Our target is a YlmC/YmxH family sporulation protein from Eubacteriales, possibly just one domain of it, and our binder is an antibody Fv. Every structure and outcome we discuss is computed, not measured.

Here is the target: MERFSTLREKQVINICDGKCIGHVFDLVLDCHCGAVCALVVPGCSRLRSYLFGGGEDVVIPWNKVVKIGEDVILVELDHHTPMR

And here is the starting design, numbered sequentially along each chain: VH: QVQLQESGPGLVKPSETLSLTCTVSGGSVIKSGDDLGWIRQPPGKGLEWIGSIIVGFPADYNPSLKSRVTISVDTSKNQFSLKMNSMTAADTAVYYCARIQRYRSSDPGGPVSLYFDYWGQGTLVTVSS VL: QSALTQPPSVSGAPGQRVAISCTGSSAYIGAGNFVHWYQQLPRTAPKLLIYGNSKRASGVPDRFSGSQSGTSASLVITGLQPEDEADYFCQSYEFSRNIFVFGTGTKVTVL

Predicted starting complex, target first:
């Protein structure tokens, strides 16, 4: 059982290339059942997004989450194909 | 075709440490993100998951064995290993290495499931004085 | 007490239908949890048979099928053949705990 506040403190790492994508910023929910459908991770530096009016968020479907560890969230994304 | 082969001693004395190595071959190379596991089967009994590892990240272990098991990967040798301390007669079993695959349903909100798509042939480890 | 329970044995004559149950809690079967099946021929390693409740692994004959309902999964062999005499194991993965669980195993005997 995870609180969203705890989930947001974890690094999101793509296991395909070992790169940190960022931290969870938002969730996509199915309000009919209360299920998590996706994680939302900022696509650009927060500073750059603030200064230039935003970057693209990375939307990671829940079925691409491989493992929720104590300090990291492991996801499996095609390492040359961004997720929406 | 992925092939996995266990190697190591077939006999271990009580209280000593078991060390097994699984070599991956058949054109496959262990790389970051691959998911690999160890399973054992006491003679005439069922299967017991020992632990697994996603290459590049910390291993997960069966809670009943966690205090005495270590799994590691050596990508330069295309191998991954099992170390199990403090062996007893109850640890006599056939030990298998296996590759783990991820099953994803069409529901993007459904969690991944994991299964073993390729198994090594197994190696019998007997714990006896 | 095993988390996934299977009957110890089932038997059938050649050509007949046998079914193997795998029962557990909703932590392992159903409610977004999937069951996988392995065949272990005598003196050999287990081999993947069914994954994702119902999908056959490469090279597995059509006479093997899997299904899931409630907190139970089933492996069915139709047209039973002498070479199907083996041990069969179900397996589940509990995503929230990162653990794998095997069923107790079922010996299929061909009469």
């Amino acid at each position: 059982m995870e609180r969203f506040s705890t989930l947001r403190e974890k690094q999101v790492i793509n296991i395909c290339d070992g790169k940190c994508i960022g931290h969870v910023f938002d969730l996509v929910l199915d309000c009919h059942c209360g299920a998590v459908c996706a994680l939302v991770v900022p696509g650009c530096s927060r500073l750059r997004s603030y200064l230039f009016g935003g970057g693209e968020d990375v939307v990671i479907p829940w079925n691409k989450v491989v493992k929720i560890g104590e300090d990291v969230i492991l996801v499996e994304l095609d390492h040359h194909t961004p997720m929406r | 075709q992925v092939q996995l082969q266990e190697s190591g001693p077939g006999l271990v004395k009580p209280s000593e440490t078991l060390s097994l190595t699984c070599t991956v071959s058949g054109g496959s190379v262990i790389k970051s993100g691959d998911d690999l596991g160890w399973i054992r089967q006491p003679p005439g009994k069922g299967l017991e998951w020992i632990g697994s590892i996603i290459v590049g990240f910390p291993a997960d272990y069966n809670p009943s064995l966690k205090s005495r098991v270590t799994i590691s990967v050596d990508t330069s040798k295309n191998q991954f290993s099992l170390k199990m301390n403090s062996m007893t007669a109850a640890d006599t079993a056939v030990y298998y290495c296996a590759r783990i695959q991820r099953y994803r349903s069409s529901d993007p909100g459904g969690p991944v499931s994991l299964y073993f798509d390729y198994w090594g042939q197994g190696t019998l480890v007997t714990v006896s004085s | 007490q095993s988390a996934l329970t299977q009957p110890p044995s089932v038997s059938g004559a050649p050509g007949q239908r046998v079914a193997i149950s795998c029962t557990g809690s909703s932590a392992y079967i159903g409610a977004g949890n999937f069951v996988h099946w392995y065949q272990q021929l005598p003196r050999t390693a287990p081999k993947l048979l069914i994954y994702g409740n119902s999908k056959r692994a490469s090279g597995v004959p059509d006479r093997f099928s899997g299904s899931q309902s409630g907190t139970s999964a089933s492996l069915v062999i139709t047209g039973l053949q002498p070479e199907d005499e083996a041990d069969y194991f179900c397996q589940s993965y509990e995503f929230s705990r990162n653990i794998f669980v095997f069923g107790t195993g079922t010996k299929v005997t061909v009469l």

Let's see how it sits. Heavy-chain F57 rests on a hydrophobic patch formed by target I13, I15 and L74, while heavy-chain S32 hydrogen-bonds to the I15 backbone. Heavy-chain P58 and D60 hold target K67 through a backbone hydrogen bond and a salt bridge.

In CDR-H3, R102 and R104 pair with target E76, and P108 bonds backbone to backbone with the helical target residues W62 and N63. Light-chain F95 covers target V65 and V66. This design is our first parent sequence, the one to beat.

## Variant 1

We change heavy-chain G to I at position 110, and predicted binding is judged better. Like the glycine, the isoleucine only grazes target W62 and N63. However, heavy-chain P111 now settles against W62, while light-chain N98 eases off target K67. Replacing a flexible glycine may help shape CDR-H3. This becomes the parent sequence.

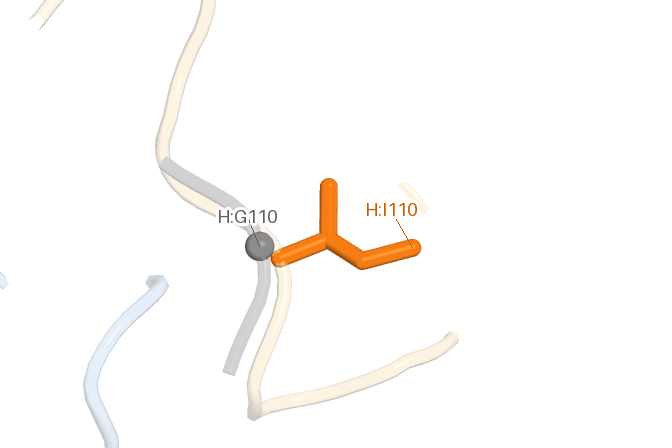
Heavy-chain G to I at position 110, with the old side chain gray and the new orange; target residues, blue in these close-ups, are too distant to appear. These views use one predicted model apiece and draw its polar contacts as dashes; only those that persist from model to model count as bonds in the text.

## Variant 2

If the binder takes on heavy-chain G to N at position 33, predicted engagement is about the same. Asparagine leans on target I15 and hydrogen-bonds to its backbone, where glycine hardly reached. Heavy-chain R104 loses some contact with target E76, and we keep the parent sequence.

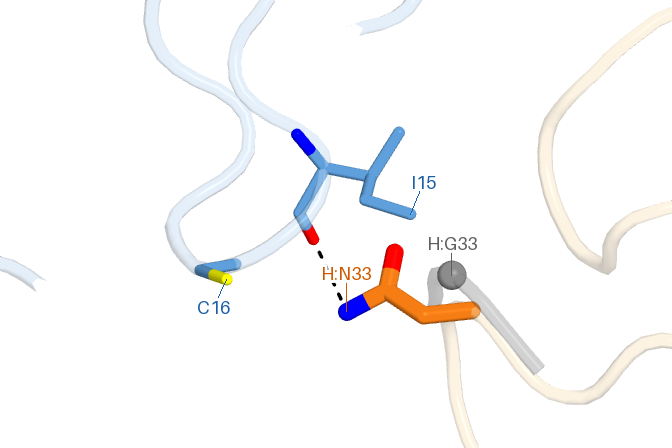
Heavy-chain G to N at position 33, beside target I15 and C16.

## Variant 3

With heavy-chain S to W at position 32, heavy-chain P to Y at 58 and light-chain F to D at 95, predicted binding deteriorates sharply. W32 reaches target G18, and Y58 spreads across target K67, G69, V72 and L74. But D95 lets go of target V65 and V66. A charge suits those valines poorly, which may contribute, though we cannot separate the edits.

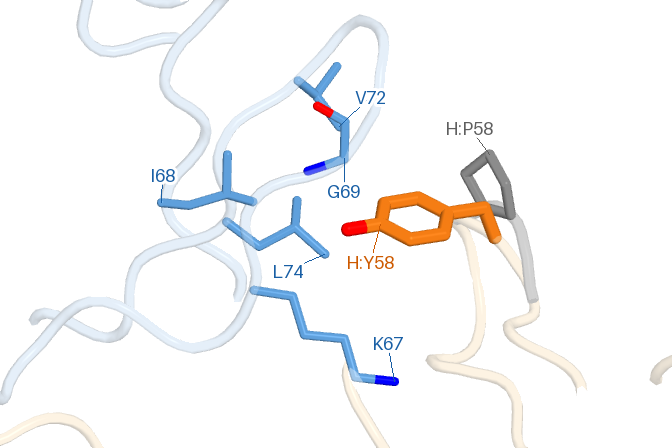
Heavy-chain P to Y at position 58, with target K67, I68, G69, V72 and L74.

## Variant 4

The variant with heavy-chain S to R at position 32, F to A at 57 and S to W at 105 is modelled as a weaker binder. R32 reaches target I15, D17 and G18, and W105 makes a backbone hydrogen bond to target N63. Alanine retains target L74 but gives up I13 and I15, so uncovering that hydrophobic patch is a plausible cost.

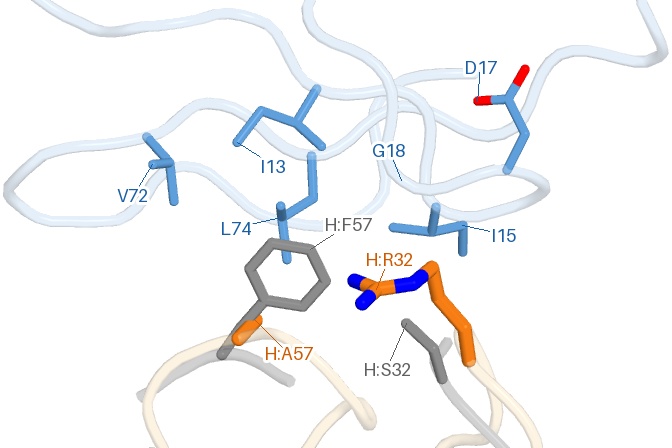
Heavy-chain F to A at position 57 and S to R at 32, with target I13, I15, D17, G18, V72 and L74.

## Variant 5

Introducing heavy-chain G to R at position 33, D to E at 60 and P to D at 111 is expected to lower binding greatly. The complex cannot be placed reliably, so we have no new contacts to read. The edits alter both the salt-bridge partner of target K67 and the proline against target W62, but the cause remains open.

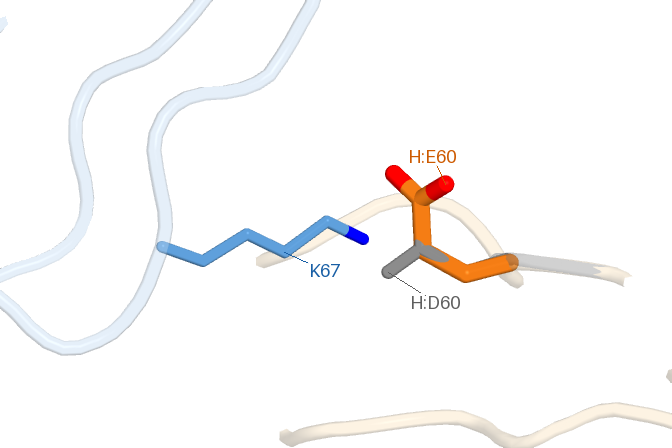
Heavy-chain D to E at position 60, overlaid on the parent sequence's pose beside target K67.

## Variant 6

After heavy-chain G to Y at position 33, computed binding moves neither up nor down. The new ring lies against target I15 and G18, while heavy-chain F57 shifts from I15 to target V72. We seem to be trading one contact for another, and the parent sequence stays.

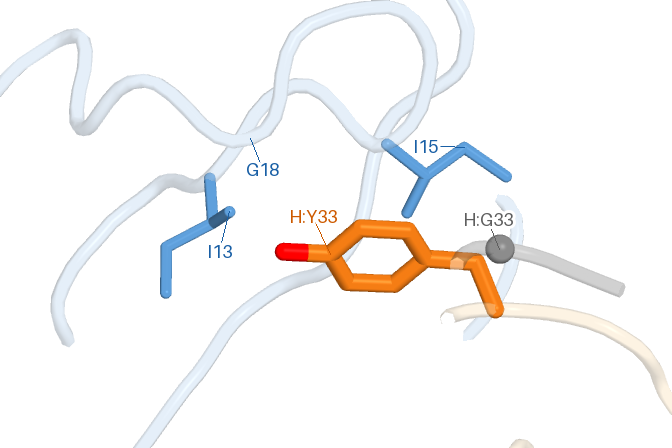
Heavy-chain G to Y at position 33, near target I13, I15 and G18.

## Variant 7

Next come heavy-chain P to V at position 58, heavy-chain R to Q at 104 and light-chain F to I at 95. Predicted binding is judged worse. V58 still touches target K67 but loses the backbone hydrogen bond. Neutral Q104 gives up the salt bridge to target E76 and the bond to N63. The smaller I95 keeps target V65 without V66. Any of these losses could matter.

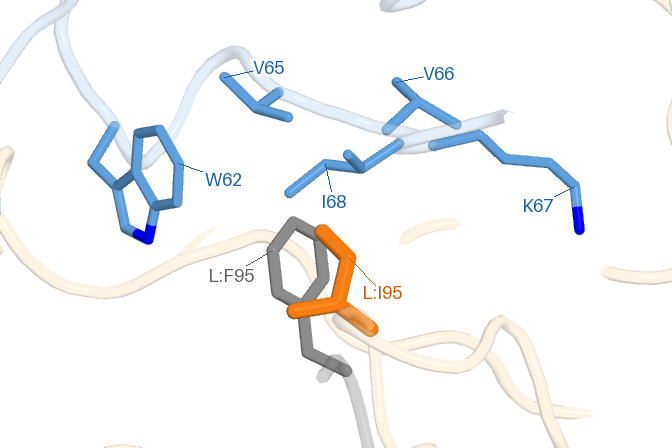
Light-chain F to I at position 95, with target W62, V65, V66, K67 and I68.

## Variant 8

With light-chain F to Y at position 95 alone, engagement is predicted to be impaired. Tyrosine keeps target V65 and V66 and even hydrogen-bonds to the V65 backbone, so the contacts don't explain the drop. Perhaps burying a hydroxyl here costs more than its bond repays.

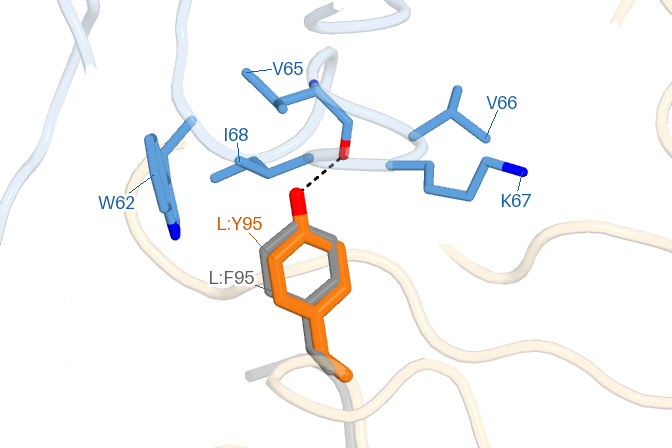
Light-chain F to Y at position 95, with target W62, V65, V66, K67 and I68.

## Variant 9

For heavy-chain F to L at position 57, R to L at 102 and P to L at 111, predicted binding deteriorates severely. No dependable pose emerges. In the parent sequence, these residues cover the target's I13 patch, pair with E76 and touch W62, respectively. Leucine cannot form that salt bridge, but we can't single out a culprit.

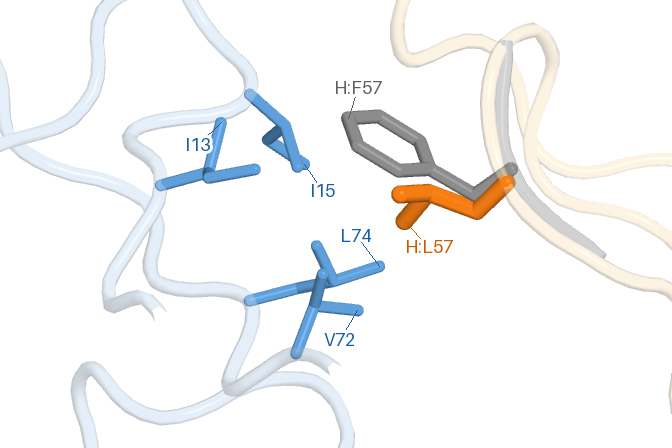
Heavy-chain F to L at position 57, overlaid on the parent sequence's pose near target I13, I15, V72 and L74.

## Variant 10

Heavy-chain F to I at position 57, P to M at 58 and R to G at 104 give a binder modelled as far weaker. I57 loses target I13. M58 touches target K67, G69 and L74 but lacks proline's backbone bond. Glycine abandons target N63 and E76 altogether. A new hydrogen bond from heavy-chain S52 to K67 apparently cannot compensate.

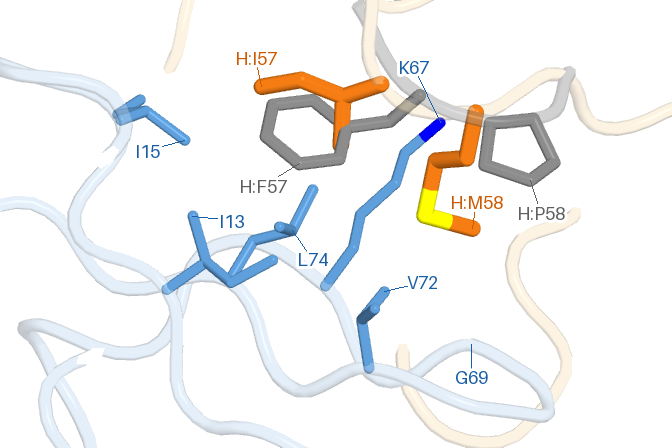
Heavy-chain F to I at position 57 and P to M at 58, with target I13, I15, K67, G69, V72 and L74.

## Variant 11

Introducing light-chain N to K at position 98 leaves predicted binding essentially intact. Asparagine only brushed target K67 and I68, whereas lysine lies along K67 and hydrogen-bonds to the I68 backbone. Neighbouring positive charges might offset that gain. We don't carry it forward.

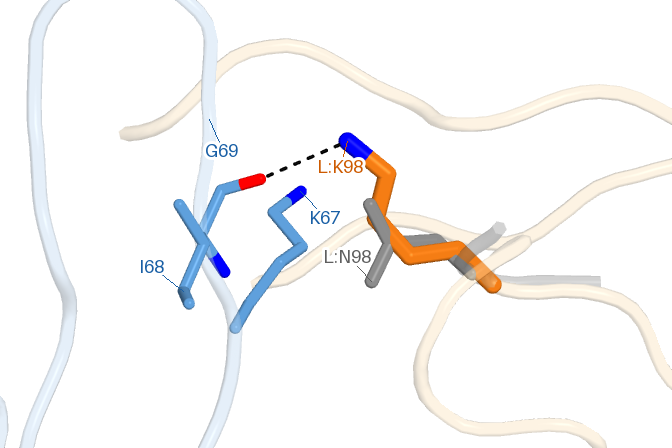
Light-chain N to K at position 98, beside target K67, I68 and G69.

## Variant 12

After heavy-chain I to V at position 110, computed binding holds roughly level. Both residues merely skim target W62 and N63. Both are also beta-branched, which fits a role in shaping the loop. The parent sequence keeps isoleucine.

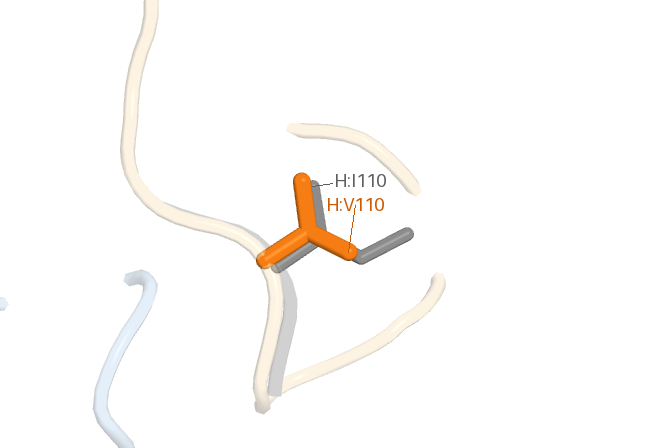
Heavy-chain I to V at position 110, with no target residue near enough to draw.

## Variant 13

We try heavy-chain S to V at position 32, and predicted binding is judged about equivalent. In the parent sequence, serine now only grazes target I15, and valine does likewise. Its hydroxyl therefore seems dispensable, though valine earns no place either.

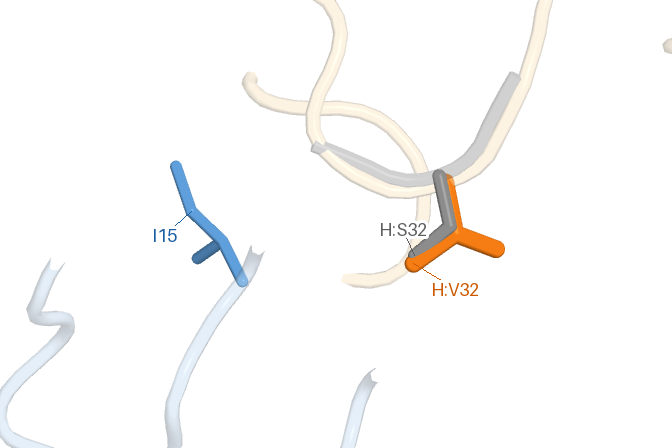
Heavy-chain S to V at position 32, near target I15.

## Variant 14

If we make heavy-chain D to M at position 60, heavy-chain P to I at 111 and light-chain N to E at 98, predicted engagement is heavily impaired. The pose is too uncertain to interpret. Methionine cannot supply aspartate's salt bridge to target K67. Notice, too, that every variant replacing P111 has lacked a reliable pose, though always with other edits present.

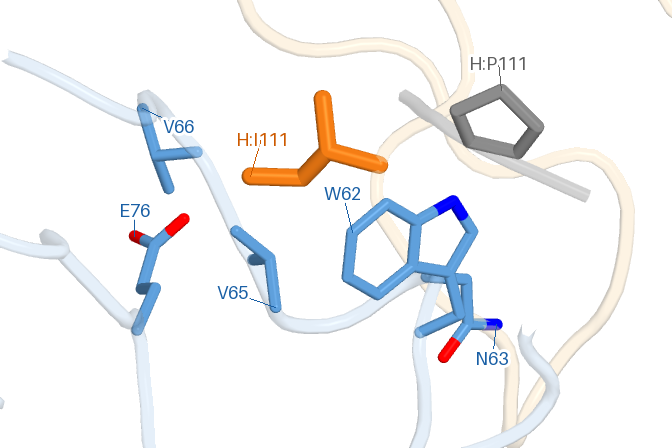
Heavy-chain P to I at position 111, overlaid on the parent sequence's pose near target W62, N63, V65, V66 and E76.

## Variant 15

For heavy-chain G to L at position 33, F to W at 57 and A to Q at 59, predicted binding falls steeply. L33 takes up target I15, while the bulkier W57 leaves it and touches I13, V72 and L74. Q59 loses alanine's faint contact with target K67. A similar rearrangement was harmless in variant 6, so these contacts don't account for the fall.

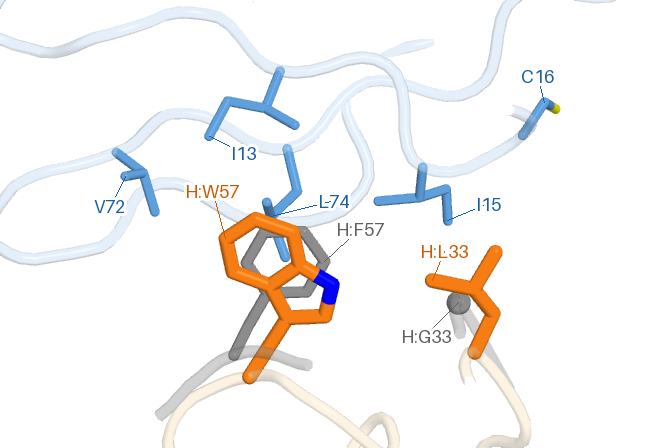
Heavy-chain F to W at position 57 and G to L at 33, with target I13, I15, C16, V72 and L74.

## Variant 16

Heavy-chain S to R at position 32, G to S at 109 and V to L at 112 yield a binder modelled as improved. R32 reaches target D17, a complementary charge, although no salt bridge is seen. S109 firms up glycine's faint contact with target C37, and L112 keeps valine's hydrophobic contact with target V66. Light-chain N98 returns to target K67, while heavy-chain R104 sits less snugly on E76 but keeps its salt bridge. The credit belongs to the set, which we carry forward.

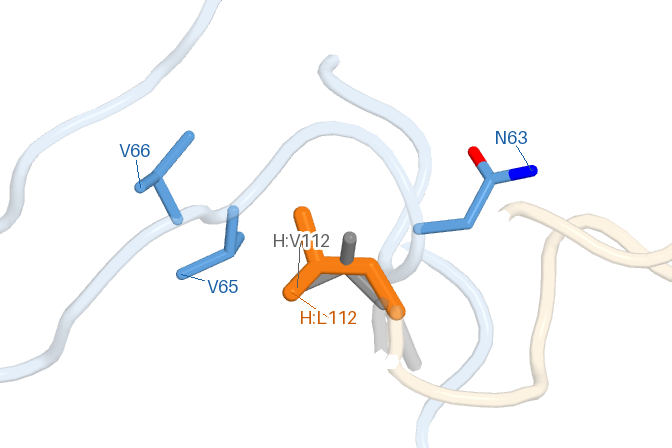
Heavy-chain V to L at position 112, with target N63, V65 and V66.

## What this target wants

Our best design combines the edits of variants 1 and 16. It is predicted to bind far better than the start, with moderate confidence in the interface.

Here is its sequence: VH: QVQLQESGPGLVKPSETLSLTCTVSGGSVIKRGDDLGWIRQPPGKGLEWIGSIIVGFPADYNPSLKSRVTISVDTSKNQFSLKMNSMTAADTAVYYCARIQRYRSSDPSIPLSLYFDYWGQGTLVTVSS VL: QSALTQPPSVSGAPGQRVAISCTGSSAYIGAGNFVHWYQQLPRTAPKLLIYGNSKRASGVPDRFSGSQSGTSASLVITGLQPEDEADYFCQSYEFSRNIFVFGTGTKVTVL

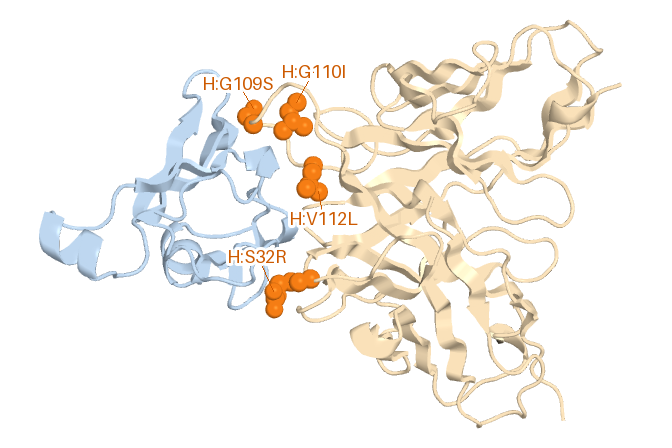
The final complex, with the target pale blue, the binder pale orange and side chains that differ from the start as orange spheres.

The predictions favor phenylalanine at heavy-chain 57, over target I13, I15 and L74, and at light-chain 95, over V65 and V66. They favor keeping heavy-chain P58 and D60 at target K67, arginines at heavy-chain 102 and 104 facing E76, and heavy-chain P108 and P111 by W62. Much of this rests on combined edits, so individual contributions are uncertain.

The modelled gains come with a beta-branched residue at heavy-chain 110, and with heavy-chain R32, S109 and L112 together. Extra contacts from heavy-chain 33 or light-chain 98 alone bring no predicted benefit. What the predictions suggest avoiding is removing the salt-bridge partners, replacing P111, or altering either phenylalanine, where at light-chain 95 even an added hydroxyl costs.